User: A lysine on a helix marks this site on a DUF4845 domain-containing protein from Gemmatimonadota. How does my nanobody meet it?

Target: MVTHRGTRWRNRRGMTRIGCLFGLLLFVTGVYYGVNIGSVYMRYWRLVDEMRGQAKVAPGIDDDAIRRRLLHKIEDLGLPEEARKLSINRTYRPREIRINTTYRDTLVLPFFKYIITFNPEAKQPL

Starting nanobody: EVQLVESGGGLVQAGGSLRLSCVASGIITDDNVLAWYRQPPGNERDWVATIYKGDTYYADSVKGRFTVSRDNAKNTLYLQMNSLEPEDTATYYCWDSDRKIWGQGTLVTVSS

Backbone model:
Amino acid sequence: MVTHRGTRWRNRRGMTRIGCLFGLLLFVTGVYYGVNIGSVYMRYWRLVDEMRGQAKVAPGIDDDAIRRRLLHKIEDLGLPEEARKLSINRTYRPREIRINTTYRDTLVLPFFKYIITFNPEAKQPL
Amino acid sequence: EVQLVESGGGLVQAGGSLRLSCVASGIITDDNVLAWYRQPPGNERDWVATIYKGDTYYADSVKGRFTVSRDNAKNTLYLQMNSLEPEDTATYYCWDSDRKIWGQGTLVTVSS
């Protein structure tokens, strides 16, 4: 009677250890890439949030105050110098403020280096 | 969907006072940026006042006469209008800057 239920390659402990190691490697790799990618987008979202905050109170403050606050935030986040070129436009038709900039941020991963262009913008009525 | 409902508008004589209320159907916290705007008859909507945390901001035309405040427990924004002038006649709107929603407006008429 030949072995009906099993073969050597069906050893659950061997397959479980290989699967566990592979799963752990995928998990660690995913966390590492997620942290690096997340930091680049976190800086973008934090700048967008600050721009939105300034736009919300814009009727009561001048453009110089907005610019100073945003430049301080850009420095705090460690963003590229090109993000400092802020465009602050107040229009009357429609009556609104638009704050925007463009910058390139570098995503550095163990085997990859990518440049991502961001265009943060905030718009609110005046 | 959150809604803003203004109330308290009406007819008042010059030099009088009026208090507007704006009730939100959603939760209001100190982190919310809330504002009052007004639209005079035949004119564009003008900014009146903004409140954010402990800070208040006022248009030059209303500074010293109007006071904006809020009660987070009641989800309500207030505008106390004193020393009203005929030029203050307008439809007053509540604005939630975070949710980007307008109220329906309440008409304030100031007679000379």

Expert: Every structure and binding outcome here comes from computation, not experiment. Numbering is sequential along each chain, with no antibody scheme.

That lysine, target K56, forms a salt bridge with binder D98 and touches binder V33 and S97. The nanobody's CDR2 loop covers target V57, G60 and I61, while CDR3 follows the target strand from K123 to P125.

User: Give a verdict on S97Y with K100T: tighter, looser or the same?

Expert: Looser, by prediction. In CDR3, S97 touches target K56, and K100 hydrogen-bonds to the backbone of target K123. The mutant has no reliable pose, so crowding by tyrosine is only an inference.

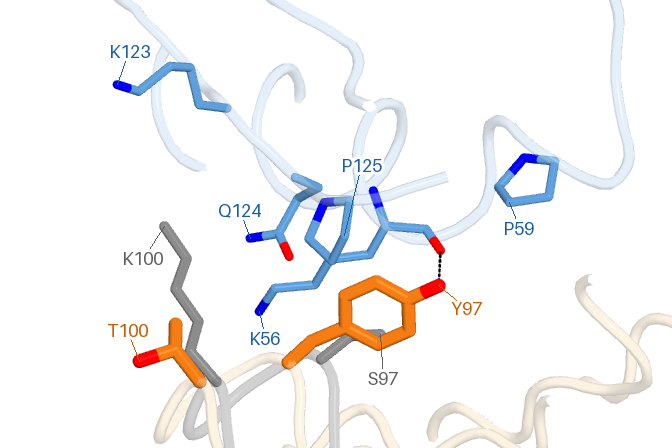
S97Y and K100T near target K56, K123 and Q124, with old side chains gray, new ones orange and target residues blue. Each close-up shows one of several predicted models, with close polar atoms joined by dashes; the description keeps to bonds found in a majority of the models.

User: Can I order Y57W with D98T without losing binding?

Expert: No, predicted binding drops sharply. Binder Y57 lies against target V57, G60 and I61, where tryptophan may be too bulky, and threonine lacks the charge that pairs with target K56. Either change could be responsible.

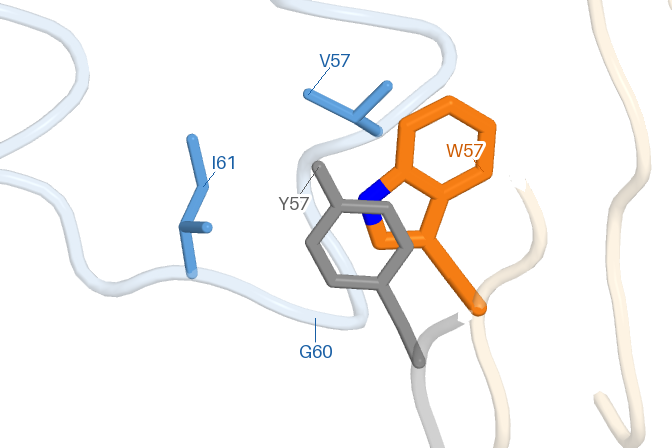
Y57W beside target V57, G60 and I61.

User: Would I regret ordering Y57G with S97D?

Expert: Probably; modelled binding gets much worse. Glycine removes the ring covering target V57, and aspartate may be costly to bury, even near target K56. No dependable pose confirms either idea.

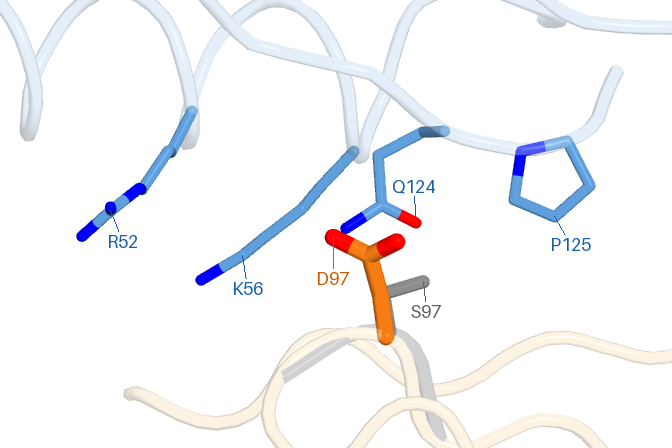
S97D overlaid on the working design's pose, near target K56 and Q124.

User: Do T50W and K100T push affinity up or down?

Expert: Far down, in the prediction. Binder T50 in CDR2 only grazes target K56 and V57, but that need not mean room for tryptophan. The bond from binder K100 to target K123 is also at risk.

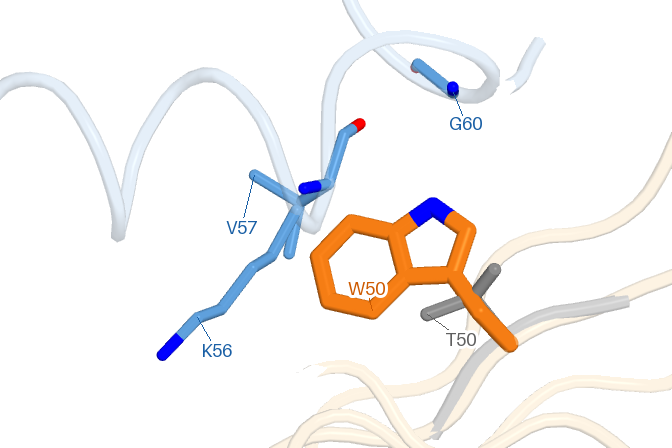
T50W overlaid on the working design's pose, near target K56, V57 and G60.

User: Identify the impact of Y57H with S97H.

Expert: Computed binding strength decreases greatly. Histidine offers target V57 and I61 less hydrophobic surface than tyrosine, yet needs more room than serine beside target K56. Both could matter, though the pose is uncertain.

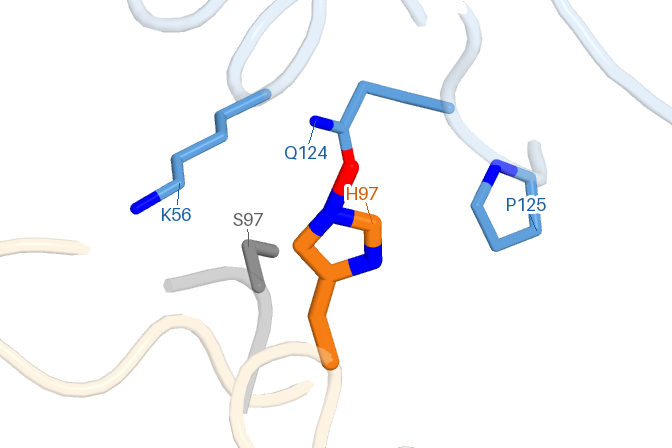
S97H beside target K56, Q124 and P125.

User: Your verdict on V33L with Y52A?

Expert: Looser, as modelled. V33 in CDR1 rests on target K56, and Y52 in CDR2 on target V57. Leucine may crowd the first contact, while alanine probably cannot reach the second.

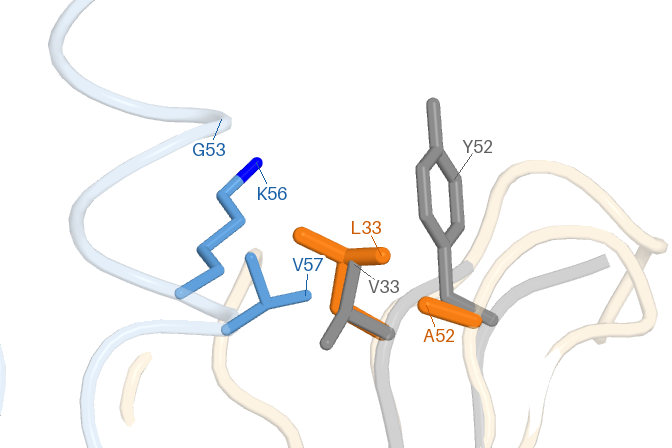
V33L and Y52A overlaid on the working design's pose, near target G53, K56 and V57.

User: Can I safely order V33W with S97Q?

Expert: No, expect much weaker binding. Both original residues touch target K56, so enlarging them together plausibly overfills the space around it. No trustworthy pose emerges.

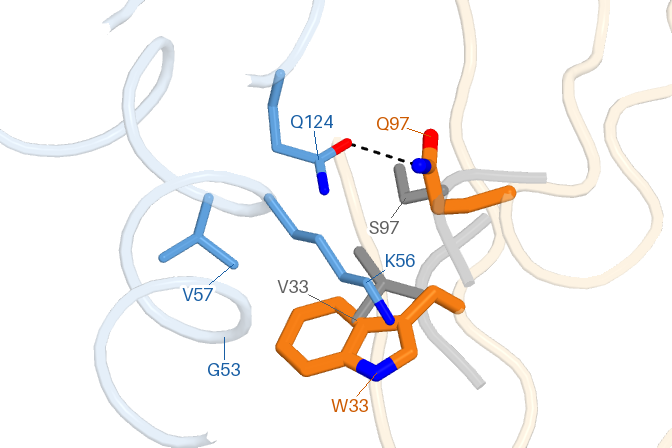
V33W and S97Q near target K56, V57 and Q124.

User: Is Y57N with S97G something I'd regret?

Expert: Probably; predicted binding worsens. Asparagine is a small, polar substitute for the ring against target V57 and I61. Glycine may loosen the binder backbone where it bonds to target Q124.

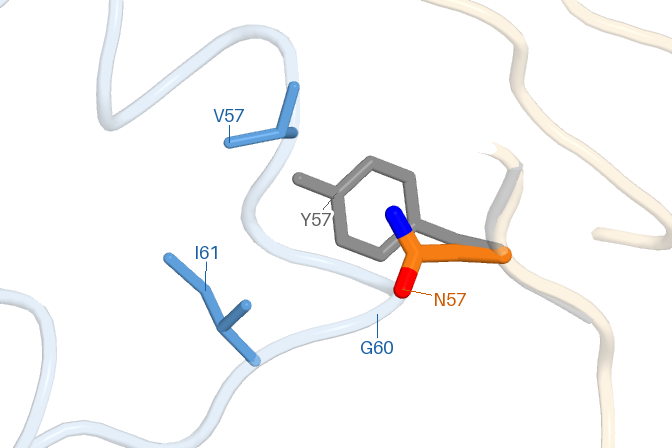
Y57N overlaid on the working design's pose, near target V57, G60 and I61.

User: Which way do S97A and D98R push affinity?

Expert: Down, by computation. Arginine replaces the salt bridge partner of target K56 with a like charge. Repulsion is a reasonable guess, but the pose is unresolved and alanine's part is not isolated.

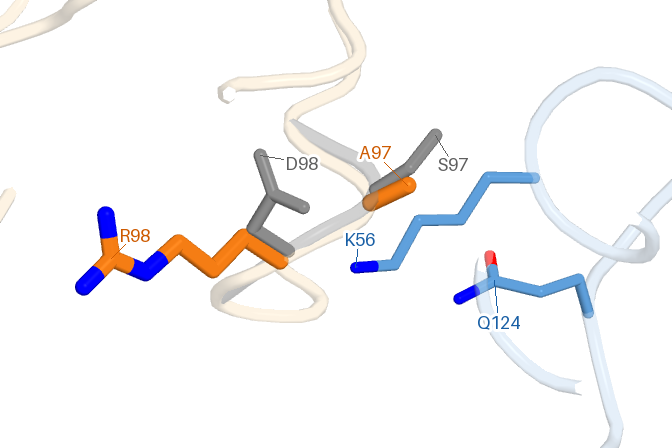
S97A and D98R overlaid on the working design's pose, near target K56 and Q124.

User: Identify the impact of S97A with K100Y.

Expert: Predicted binding strength increases, and this becomes the working design. Binder A97 keeps serine's contact with target K56 and its backbone bond to target Q124, so the hydroxyl seems dispensable. Binder Y100 retains the bond to target K123 and adds packing and a hydrogen bond with target Q124, which binder W95 now bonds to as well. That fuller grip on the strand may explain the gain.

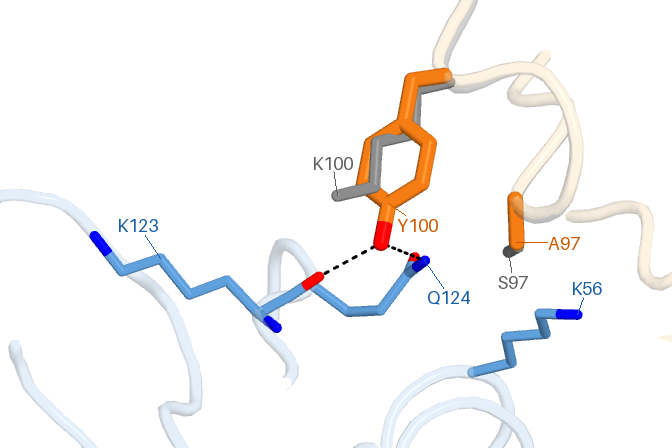
S97A and K100Y beside target K56, K123 and Q124.

User: T50Y with W95I: tighter, looser or the same?

Expert: Much looser, in the model. W95 in CDR3 lies on target P125 and bonds to target Q124, whereas isoleucine has neither a ring nor a side-chain donor. Tyrosine may also crowd the target helix.

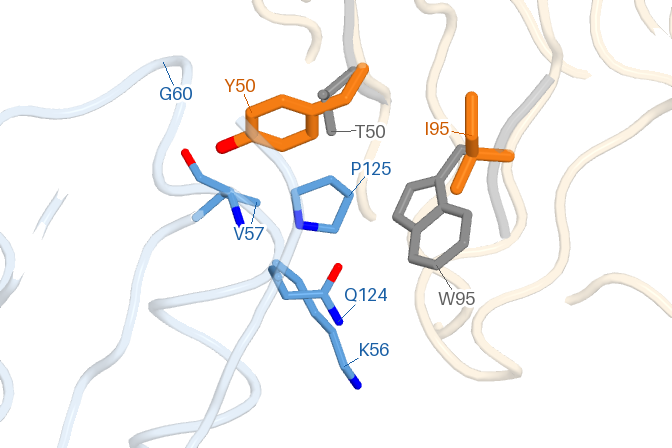
T50Y and W95I overlaid on the working design's pose, near target K56, V57, Q124 and P125.

User: Can I order V33P with D98G without worry?

Expert: No, computed binding falls steeply. Glycine gives up the salt bridge to target K56, and proline may distort CDR1 where valine touches that lysine. The mutant cannot be placed reliably.

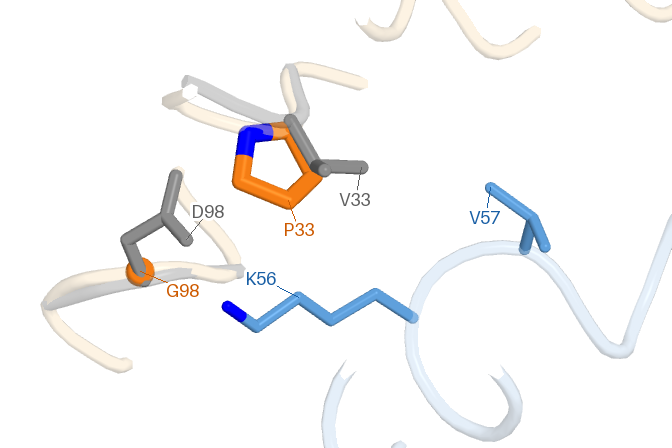
V33P and D98G overlaid on the working design's pose, near target K56 and V57.

User: Would I regret T50S with Y100L?

Expert: Not really; predicted binding is about unchanged, and the working design stays. Serine makes no lasting contact, and leucine trades tyrosine's bonds to target K123 and Q124 for packing against target P125. A new salt bridge from binder E44 to target R95 may help compensate.

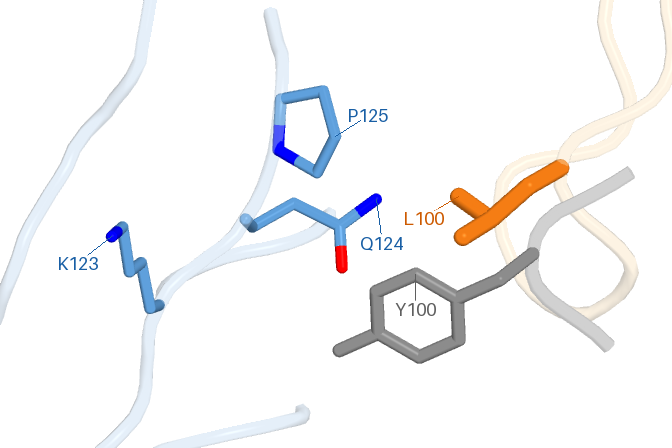
Y100L beside target K123, Q124 and P125.

User: I'd welcome your opinion on V33A with W95Y: up or down?

Expert: Up, by a large predicted margin, and both changes join the working design. Binder A33 still touches target K56, and binder Y95 keeps the bond to target Q124 and the packing against target P125. Binder Y52 now reaches target K56 too. Smaller side chains may let the surfaces settle closer, but such similar contacts hardly explain the size of the gain, and neither change can be credited alone.

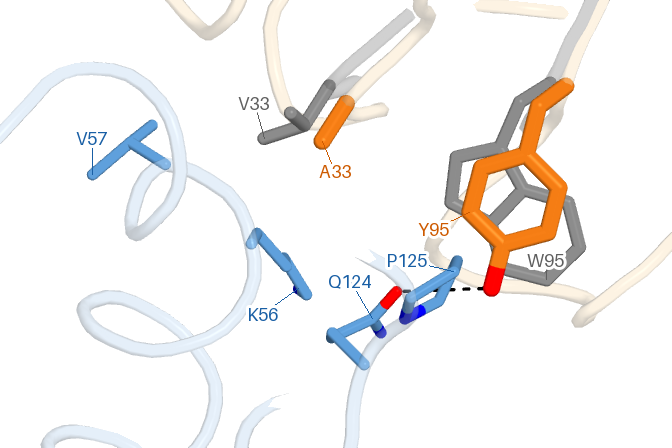
V33A and W95Y beside target K56, V57, Q124 and P125.

User: What is the impact of Y95E with Y100F?

Expert: Modelled binding strength decreases greatly. Glutamate scarcely reaches target Q124 and P125, while phenylalanine touches both without tyrosine's hydrogen bonds. Binder Y37 and W102 also lose target P125, suggesting that the aromatic cluster around it comes apart.

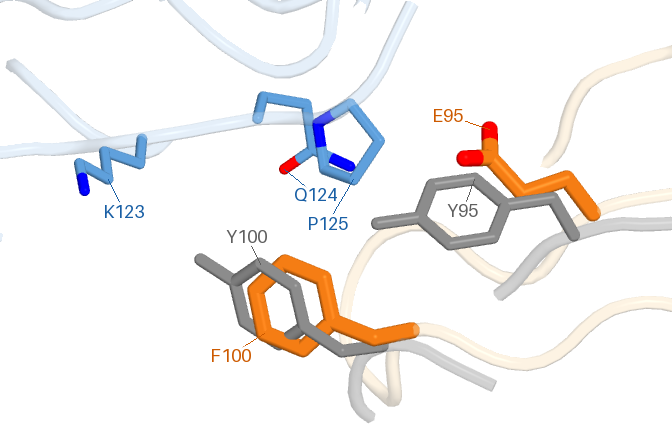
Y95E and Y100F beside target K123, Q124 and P125.

User: Give a verdict on Y57F with Y95R.

Expert: Looser, by prediction. Both new residues keep their predecessors' contacts, but binder Y52 leaves target K56, and binder Y100 loses its bonds to target K123 and Q124. The cost appears indirect.

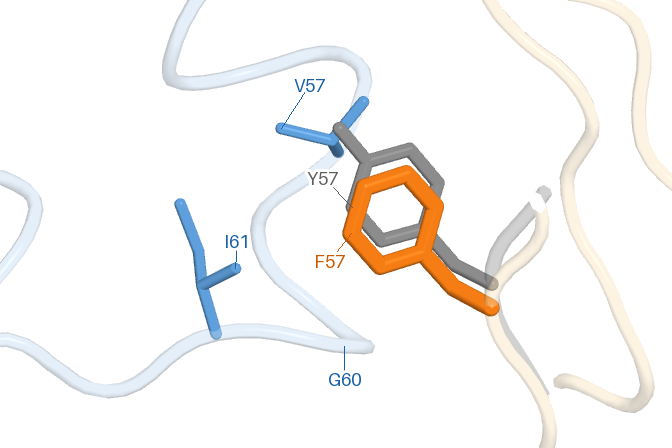
Y57F beside target V57, G60 and I61.

User: Can I order Y95R with A97W and keep binding?

Expert: No, expect a large drop. Arginine removes the ring against target P125, and tryptophan probably cannot fit where alanine meets target K56. No convincing pose shows the new contacts.

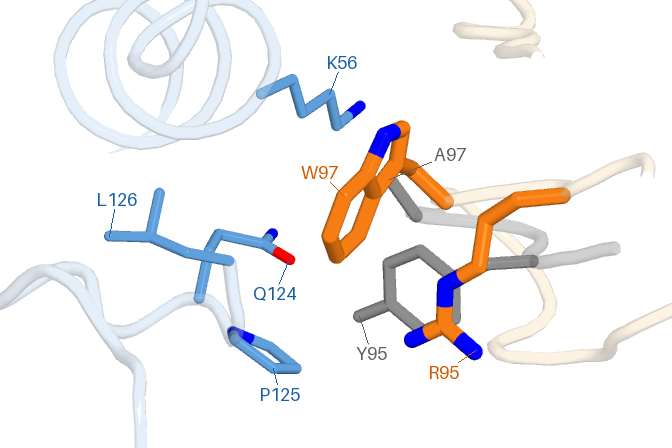
Y95R and A97W near target K56, Q124 and P125.

User: Would I regret Y95F with Y100N?

Expert: Probably; computed binding gets worse. Phenylalanine stays on target P125 but lacks the hydroxyl for target Q124, and asparagine holds neither target K123 nor Q124. Those lost strand contacts are the likely cause.

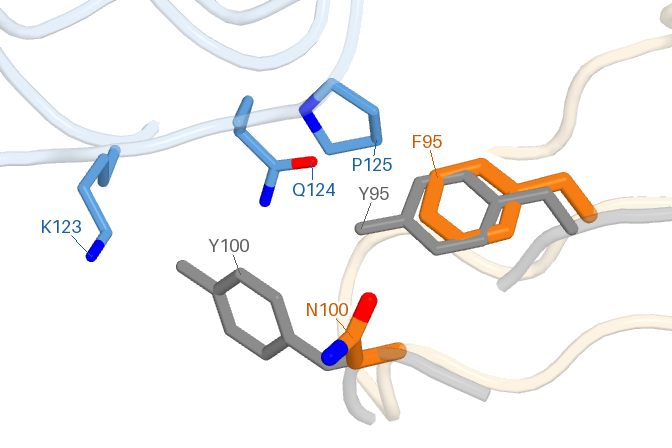
Y95F and Y100N beside target K123, Q124 and P125.

User: Do A33Q and Y52L move affinity up or down?

Expert: Far down, as predicted. Glutamine may crowd target K56 where alanine fits, and leucine may not replace tyrosine's flat face against target K56 and V57. The pose is too uncertain to tell.

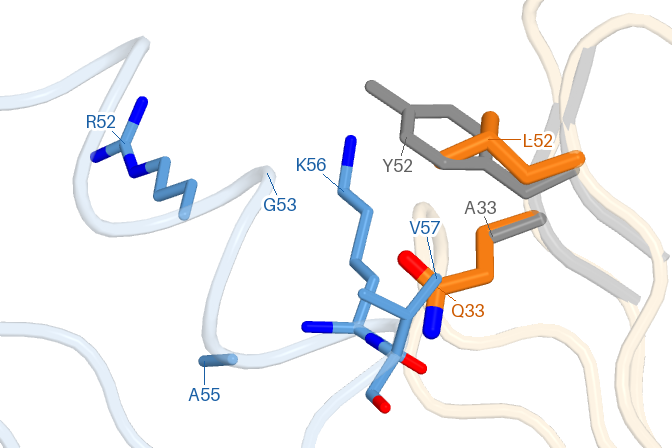
A33Q and Y52L overlaid on the working design's pose, near target G53, K56 and V57.

User: Which design is best overall?

Expert: The one carrying V33A, W95Y, S97A and K100Y. Its predicted binding is far better than the starting nanobody's, with moderate confidence in the interface.

Final nanobody: EVQLVESGGGLVQAGGSLRLSCVASGIITDDNALAWYRQPPGNERDWVATIYKGDTYYADSVKGRFTVSRDNAKNTLYLQMNSLEPEDTATYYCYDADRYIWGQGTLVTVSS

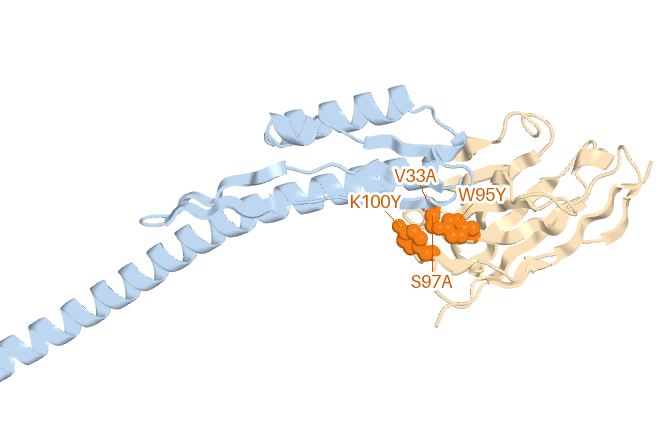
The final complex, with the target pale blue, the binder pale orange and the changed side chains as orange spheres.

User: What does this target want from a binder?

Expert: Around target K56, the predictions favor small binder residues, A33 and A97, with acidic D98. Along target K123 to P125, they favor binder Y95 and Y100, which both pack and hydrogen-bond, though leucine at 100 is tolerated alongside T50S. They also favor keeping aromatic binder Y52 and Y57 over target V57.

The framework supplies contacts that no mutant tests directly: binder Y37 and W102 on target P125, binder W47 on target P59 and G60, and binder D46 paired with target R95.

The predictions disfavor bulk at binder positions 33, 50 and 97, losing the acid at 98, charge at 95, and replacing either CDR2 tyrosine. Because every mutant carries two changes, each single-position preference remains an inference.